# A nanobody against RNA 2',3'-cyclic phosphodiesterase

The starting design is a nanobody that sits on RNA 2',3'-cyclic phosphodiesterase using its binding loops, CDR1 to CDR3, and part of its framework.

Target: MRLFVAVYPPAAAVADLTAQVARLRIGRMATSGTDVRLADPADAHLTLAFLGEVDAGRLTDVESALGIAAETFRGGRAGSPVLRLGGGGSFGQGRFTVLWVDVRGEVDALGVLARLVRIGLRRGRLPHDEKPFRPHLTIARPGDRVDGADVAADREALHDYLGPPWPATELVLVRSHQGPRPTHDRLAAWPI

Starting binder: EVQLVESGGGLVQPGGSLTLSCAASGFTVGNYAMAWYRQAPGKKRELVAYIDWDDDADYMDSVKGRFTISRDNAKNSVYLQMNSLRAEDTAVYYCAKSKDMGSDPPDLSFEYWGQGTLVTVSS

The two are predicted to dock like this:
């Protein structure tokens, strides 16, 4: 099964971001029928760790590692970290451009949580991506349908964006189902 | 050891079709972004298509609607279906693997390459 670990912004934060995206050039293009490949708001999440293919017999080991990480995180602080979506960036070029929104607020605490998750996965000899943790939320894959100048303008508009504060209250284990429109099943959650 | 072995190239007439295959060993293709690059004589290597770990795919503009990248995790293989071939598609085609696992890196770096397979489109 294909697994990742995430934090989900609440509906109010996602709605605020969706309104901001609608005001971007890519959002107006999507409203006009241009296929700019906007991310589905229902899937909006911040990935903390990507495990990839994990044998179904190892699922209990994954859950144990995440439970310990969440417990350790709670024990090390008072209250859930308060985050905001805000700032923006892009990477890639041409058809492979990705536009994303950054994370603000108690981001150092989110980094601690991500590190605790990865420590638990390593101790359990569980697979995971080892690239540096860089919290973000993908909003579009515009491709060649959007000029570089329009992407740059939307990136600048996102630099000034700052969404509402929200508490990150749960660490979520997610199963991803491959396909042209992948679906996500939330398998388990732990308070943080 | 990471290995990528391309096959399926050959000589084809304009409007024809080919399927390129990339057999991978030493890693699980389903956990990485995989790509096809091509290099025509006297030109720089260019990214043609990629597929992420969710099987979400994207293409350079000139091949969109004609080429399809796909992955078979059971065979640990990646494919490029090429239809409506044109003379400008003549190139050596390379399979490539991303450096890091996952589908959503801020920086896609394709660091592992096969030997390539030649596609010639000529009347």
């Amino acid at each position: 099964m294909r697994l990742f670990v995430a934090v989900y912004p609440p509906a109010a934060a996602v709605a605020d971001l969706t309104a901001q995206v609608a005001r971007l050039r890519i959002g107006r293009m999507a409203t006009s029928g241009t296929d700019v490949r906007l991310a589905d708001p229902a899937d909006a999440h911040l990935t903390l760790a990507f495990l990839g293919e994990v044998d179904a017999g190892r699922l209990t080991d994954v859950e144990s590692a995440l439970g310990i990480a969440a417990e350790t995180f709670r024990g090390g602080r008072a209250g859930s970290p308060v985050l905001r979506l805000g700032g923006g960036g892009s990477f890639g070029q041409g058809r492979f451009t990705v536009l994303w929104v950054d994370v603000r607020g108690e981001v150092d605490a989110l980094g601690v949580l991500a590190r605790l998750v990865r420590i638990g996965l390593r101790r359990g000899r569980l697979p995971h991506d080892e690239k540096p943790f860089r919290p973000h939320l993908t909003i579009a894959r515009p491709g060649d349908r959007v000029d570089g100048a329009d992407v740059a303008a939307d990136r600048e508009a996102l630099h000034d964006y700052l969404g509402p504060p929200w508490p990150a209250t749960e660490l979520v284990l997610v199963r991803s189902h491959q396909g042209p429109r992948p679906t996500h099943d939330r398998l388990a959650a732990w308070p943080i | 050891e990471v290995q990528l072995v391309e096959s399926g190239g050959g000589l084809v007439q304009p409007g024809g079709s080919l399927t390129l295959s990339c057999a991978a060993s030493g890693f699980t293709v389903g956990n990485y972004a995989m790509a096809w690059y091509r290099q025509a004589p006297g030109k720089k290597r260019e990214l043609v298509a990629y597929i992420d770990w969710d099987d979400d795919a994207d293409y350079m503009d000139s091949v969109k609607g004609r080429f399809t990248i796909s992955r078979d995790n059971a065979k640990n293989s990646v494919y490029l279906q090429m239809n409506s071939l044109r003379a400008e598609d003549t190139a050596v085609y390379y399979c490539a693997k991303s450096k890091d696992m996952g589908s959503d890196p801020p920086d896609l770096s394709f660091e592992y390459w096969g030997q390539g397979t030649l596609v010639t489109v000529s009347s």

All structures and binding effects described here are computed predictions, not laboratory measurements. Numbering runs sequentially along each chain and follows no antibody scheme.

CDR1 meets target Arg2, Gly52 and Glu53. CDR2 spans from target Arg95 and Phe96 to the target loop around Gln178, while CDR3 reaches target Phe50, Asp129, Lys131 and His136. Each candidate is made from, and compared with, the parent sequence, meaning the best design so far.

## Contacts across the loops

Q: Binder Trp53 lies against target Arg2, Phe4, Phe50 and Ser176, while binder Gly102 and Asp107 graze target Phe50 and Phe91, respectively. What follows from mutating tryptophan 53 to threonine, glycine 102 to isoleucine and aspartate 107 to tyrosine?

A: The modelled interaction gets weaker, and no reliable binding arrangement emerges. Losing the broad tryptophan ring is a plausible cause, but the mutations cannot be judged separately.

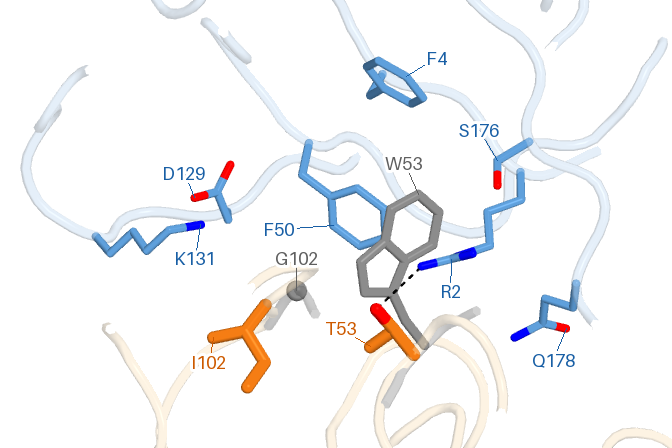
Tryptophan 53 to threonine and glycine 102 to isoleucine near target Arg2, Phe4 and Phe50, with old side chains gray, new ones orange and target residues blue. Dashes in these pictures mark polar contacts in a single prediction; the description keeps to bonds found in a majority of the models.

Q: In CDR3, Met101 touches target Phe50, His128 and Asp129, binder Asp104 hydrogen-bonds to target His136 and Thr138, and binder Pro105 rests on target Lys131. What about methionine 101 to arginine, aspartate 104 to tryptophan and proline 105 to asparagine?

A: Together they weaken the modelled interaction. The new contacts are uncertain, but changing charge, bulk and flexibility at once may spoil the loop's fit.

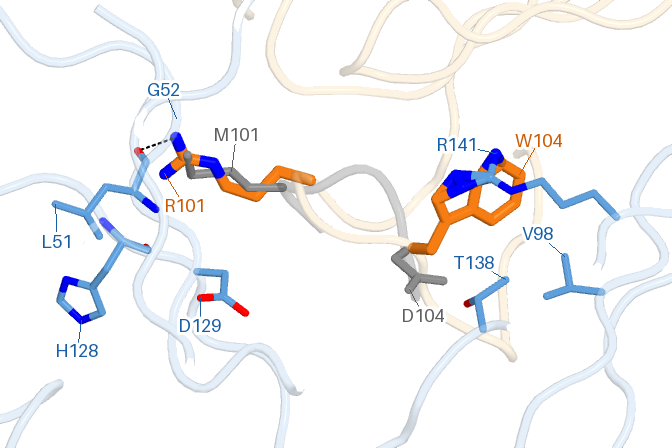
Methionine 101 to arginine and aspartate 104 to tryptophan, with target His128, Asp129, Thr138 and Arg141.

Q: Binder Asn31 sits against target Gly52 and hydrogen-bonds to the backbone of target Glu53. How does asparagine 31 to lysine fare?

A: The modelled interaction weakens, leaving the binder's placement unclear. Although lysine's charge complements target Glu53, a short side chain probably suits this close approach to the backbone better.

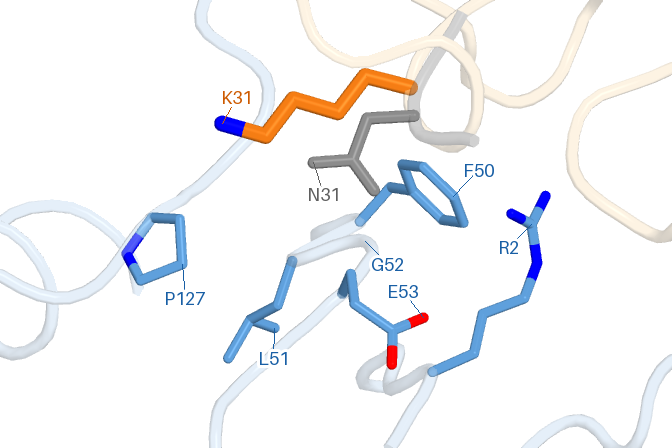
Asparagine 31 to lysine beside target Gly52 and Glu53.

## Around target Arg95, Phe96 and Arg2

Q: The backbone of binder Tyr59 hydrogen-bonds to target Arg95. What does tyrosine 59 to phenylalanine do?

A: The modelled interaction stays about the same. The backbone bond survives, so the hydroxyl appears dispensable. Ties like this are not carried forward.

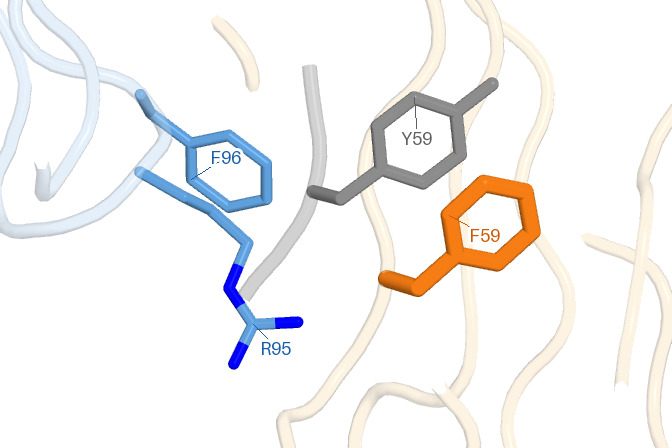
Tyrosine 59 to phenylalanine, with target Arg95 and Phe96.

Q: Binder Tyr50 leans on target Phe96. What is the effect of tyrosine 50 to lysine?

A: This gives a weaker modelled interaction, with no dependable structure to inspect. A positive charge may be unwelcome so near target Arg95.

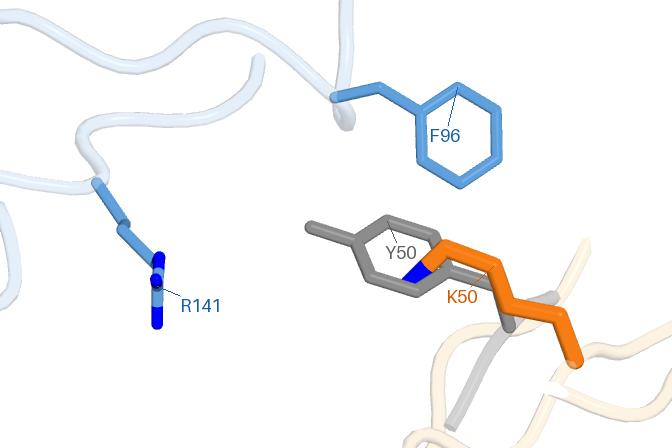
Tyrosine 50 to lysine near target Phe96 and Arg141.

Q: Binder Gly30 makes a backbone hydrogen bond to target Arg2, and binder Leu108 brushes target Phe91. What happens with glycine 30 to serine plus leucine 108 to alanine?

A: The strength of the modelled interaction hardly changes. Ser30 keeps the bond, and Ala108 makes no lasting contact. Binder Asp104 gains a salt bridge to target Arg141, perhaps offsetting packing lost at target Arg95 and Phe50.

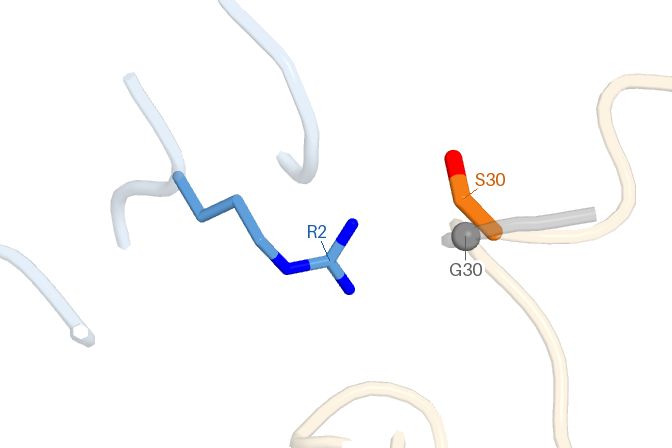
Glycine 30 to serine beside target Arg2.

Q: Binder Asn31 contacts target Gly52 and Glu53, binder Tyr59 bonds to target Arg95, and binder Asp107 skims target Phe91. How do asparagine 31 to tyrosine, tyrosine 59 to glutamate and aspartate 107 to tyrosine combine?

A: The modelled interaction gets weaker. The complex is too uncertain to show why, though crowding at position 31 is one possibility.

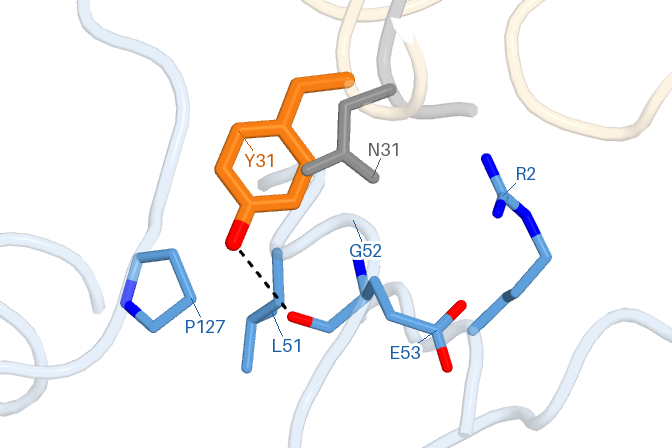
Asparagine 31 to tyrosine, with target Arg2, Gly52 and Glu53.

## CDR3 and the target's aromatic patches

Q: Binder Pro105 rests against target Lys131. What comes of proline 105 to phenylalanine?

A: The modelled interaction holds roughly level. Phe105 also lies on target Lys131, suggesting room for a larger residue. Binder Asp61 loses its salt bridge to target Arg95, and binder Asp104 its hydrogen bond to target His136.

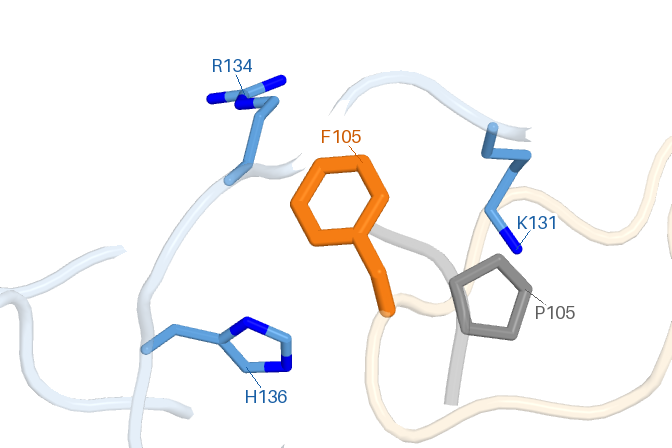
Proline 105 to phenylalanine near target Lys131, Arg134 and His136.

Q: Binder Gly30, Tyr59 and Pro105 contact target Arg2, Arg95 and Lys131, respectively. What about glycine 30 to aspartate, tyrosine 59 to leucine and proline 105 to glutamine?

A: There is little net change in the modelled interaction. Asp30 keeps the backbone bond but approaches the like charge of target Glu53, while Leu59 disengages. Gln105 touches target Phe91 and His136 and makes a backbone hydrogen bond to target Lys131. Gains at binder Ser103 may balance packing lost by binder Leu47 and Trp53.

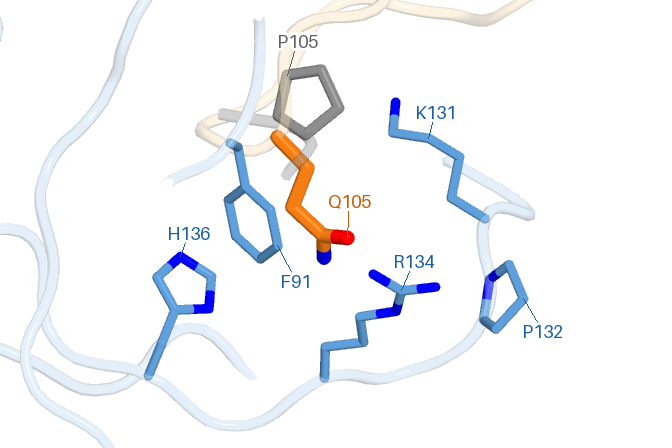
Proline 105 to glutamine among target Phe91, Lys131 and His136.

Q: In the parent sequence, Tyr50 still lies on target Phe96. How does tyrosine 50 to aspartate compare?

A: The modelled interaction is about as strong as before. Asp50 still touches target Phe96 and adds a salt bridge to target Arg95, though packing is lost elsewhere. Set beside lysine, this suggests that charge matters here and a ring is optional.

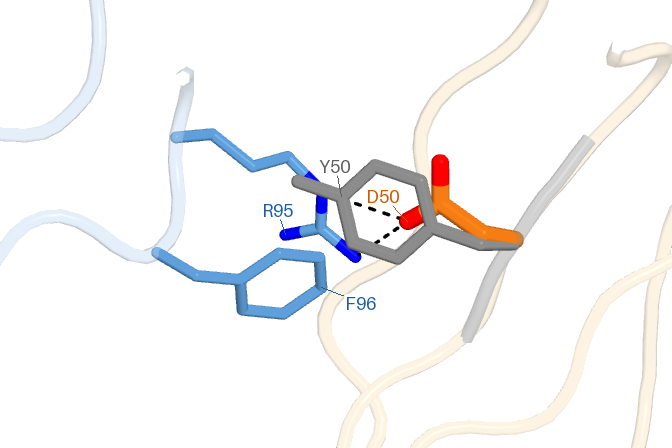
Tyrosine 50 to aspartate near target Arg95 and Phe96, with the old binder laid onto the new pose.

Q: Binder Ser103 only just reaches target Arg141. What does serine 103 to arginine bring?

A: It leaves the modelled interaction essentially unchanged. Arg103 makes only glancing contact with target Thr47, Phe50 and Arg141, so its extra length seems to find no firm partner.

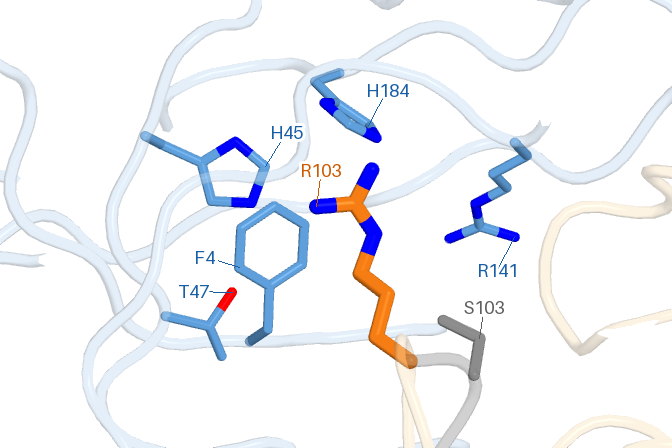
Serine 103 to arginine, with target His45, Thr47 and Arg141.

Q: Binder Asn31 meets target Gly52 and Glu53, while binder Asp100 touches target Lys131 close to the like charge of target Asp129. What follows from asparagine 31 to tyrosine with aspartate 100 to serine?

A: The modelled interaction weakens, and the binder has no clear placement. Any relief of repulsion at position 100 may be outweighed by bulk at 31.

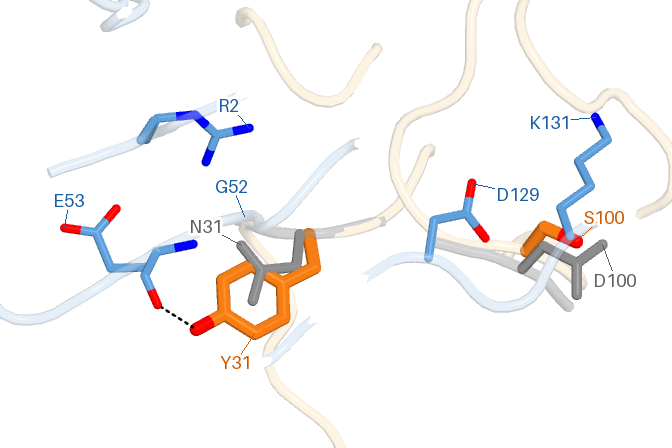
Asparagine 31 to tyrosine and aspartate 100 to serine, with target Gly52, Glu53, Asp129 and Lys131.

Q: Binder Asp100 sits by target Asp129 and Lys131, and binder Ser103 grazes target Arg141. How do aspartate 100 to tyrosine and serine 103 to proline fare?

A: The modelled interaction gets stronger, and this candidate becomes the parent sequence. Tyr100 lies along target Asp129, Glu130 and Lys131. Pro103 presses on target Phe50 and makes a backbone hydrogen bond to target Arg141. Binder Met101 gains a backbone bond to target Asp129, while CDR2 loses contacts with target Ser176.

Tyrosine probably trades repulsion for packing, and proline may stiffen the loop, but neither can take the credit alone.

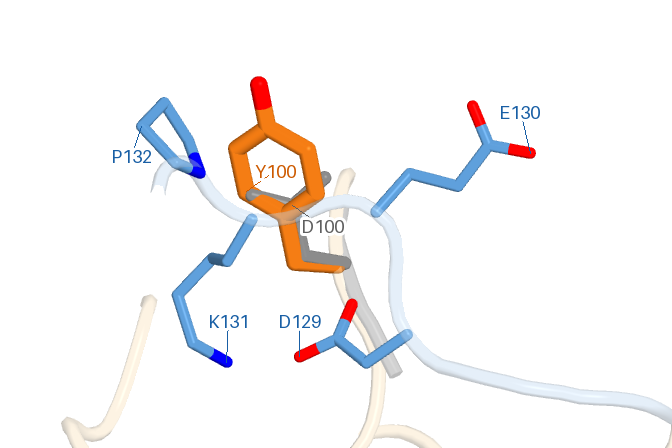
Aspartate 100 to tyrosine beside target Asp129, Glu130, Lys131 and Pro132.

## Around target Glu53 and the Gln178 loop

Q: Binder Gly30 bonds to target Arg2, binder Asn31 meets target Gly52 and Glu53, and binder Tyr50 touches target Phe96. What happens with glycine 30 to alanine, asparagine 31 to aspartate and tyrosine 50 to phenylalanine?

A: The result is a stronger modelled interaction, and all three mutations carry forward. The backbone of Ala30 hydrogen-bonds to target Gln178, while binder Asp31 and Phe50 preserve their predecessors' contacts. Binder Met101 now reaches target Leu51 and Gly52, and binder Asp104 forms a salt bridge with target Arg141. These modest changes in shape may jointly let the loops settle better.

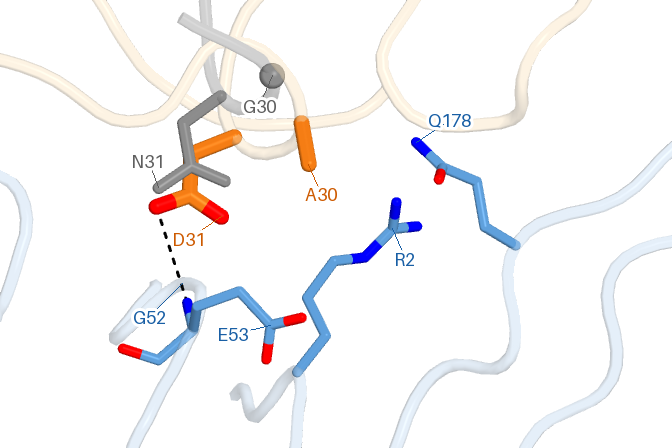
Asparagine 31 to aspartate and glycine 30 to alanine, with target Arg2, Gly52, Glu53 and Gln178.

Q: Binder Asp56 forms a salt bridge with target Arg37. What does aspartate 56 to glutamine do?

A: It strengthens the modelled interaction and joins the parent sequence. Gln56 gives up the bridge and hydrogen-bonds to the backbone of target Gly179. The longer, neutral amide may reach that loop more easily and reduce repulsion among CDR2's aspartates. An exposed salt bridge can be worth little, because water competes for both charges.

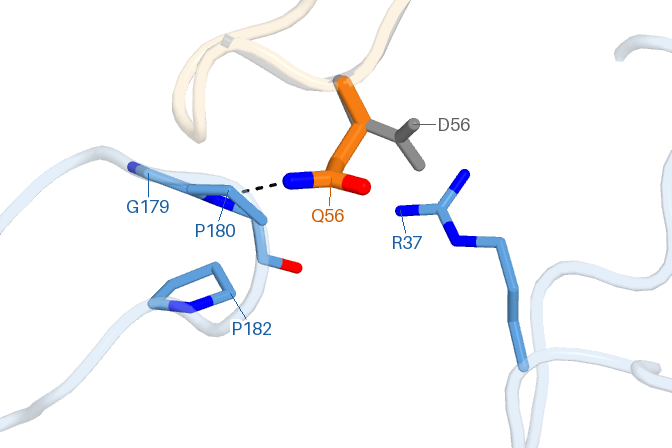
Aspartate 56 to glutamine, with target Arg37 and Gly179.

Q: Binder Asp31 nestles against target Gly52 and Glu53, bonding to the latter's backbone, and binder Asp104 now pairs with target Lys131. What about aspartate 31 to glutamate and aspartate 104 to glycine?

A: The modelled interaction gets far weaker, and no trustworthy arrangement is found. Glutamate may overshoot the backbone contact, while glycine removes a charged partner and may loosen CDR3. Their shares of the loss are unknown.

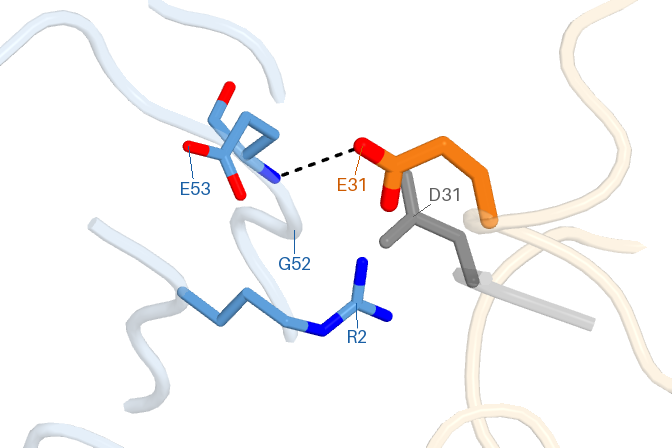
Aspartate 31 to glutamate near target Arg2, Gly52 and Glu53.

Q: Binder Phe50 touches target Phe96, binder Gln56 bonds to target Gly179, and binder Pro103 rests on target Phe50 and Arg141. What comes of phenylalanine 50 to tyrosine, glutamine 56 to aspartate and proline 103 to serine?

A: Restoring these starting residues makes the modelled interaction weaker, so the parent sequence stays. Tyr50 still touches target Phe96, Asp56 regains its bridge to target Arg37, and Ser103 hydrogen-bonds to target Arg141. Those contacts apparently do not make up for the lost glutamine bond and proline packing.

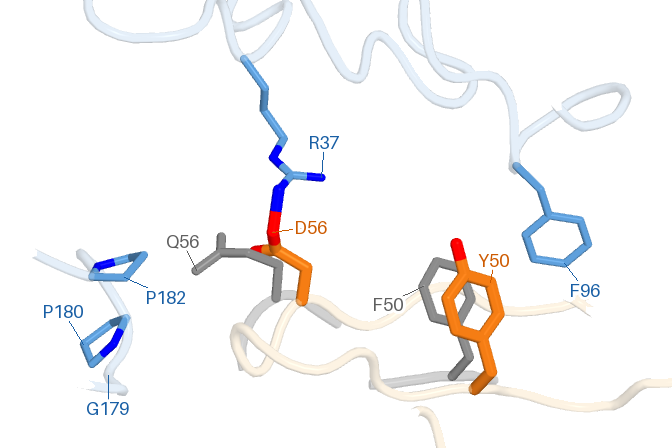
Glutamine 56 to aspartate and phenylalanine 50 to tyrosine, with target Arg37, Phe96 and Gly179.

## The whole interface

The best design carries Ala30, Asp31, Phe50, Gln56, Tyr100 and Pro103. Its modelled interaction is far stronger than the starting design's, and its interface is predicted with moderate confidence.

Final binder: EVQLVESGGGLVQPGGSLTLSCAASGFTVADYAMAWYRQAPGKKRELVAFIDWDDQADYMDSVKGRFTISRDNAKNSVYLQMNSLRAEDTAVYYCAKSKYMGPDPPDLSFEYWGQGTLVTVSS

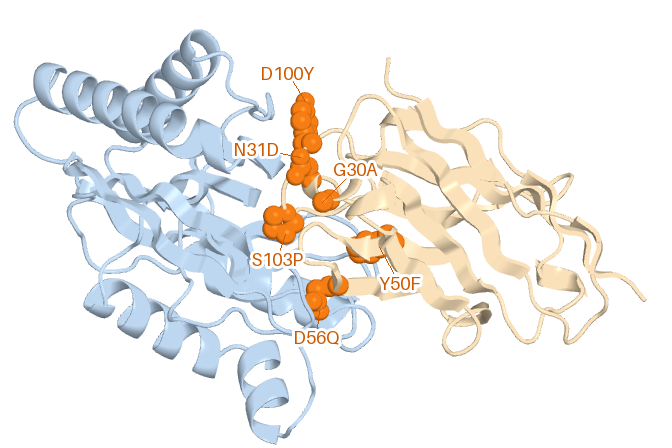
The final complex, with the target pale blue, the binder pale orange and side chains that differ from the start as orange spheres.

In CDR3, the predictions favor Tyr100 along target residues 129 to 132, together with Pro103 and the retained Met101 against target Phe50. Binder Asp104 offers a negative charge to a basic patch, though it is never varied alone.

In CDR2, they favor neutral Gln56 reaching the backbone of target Gly179, the only gain traced to a single mutation. They also support keeping aromatic Trp53 against target Arg2 and Phe50. Binder position 50 accepts a ring or aspartate beside target Phe96. In CDR1, they favor a short polar side chain at 31, with a small residue such as alanine at 30.

Binder positions 59 and 105 appear more forgiving. The predictions argue against lysine at binder position 50, longer side chains at 31, and combinations that strip out Trp53, Met101 or Asp104.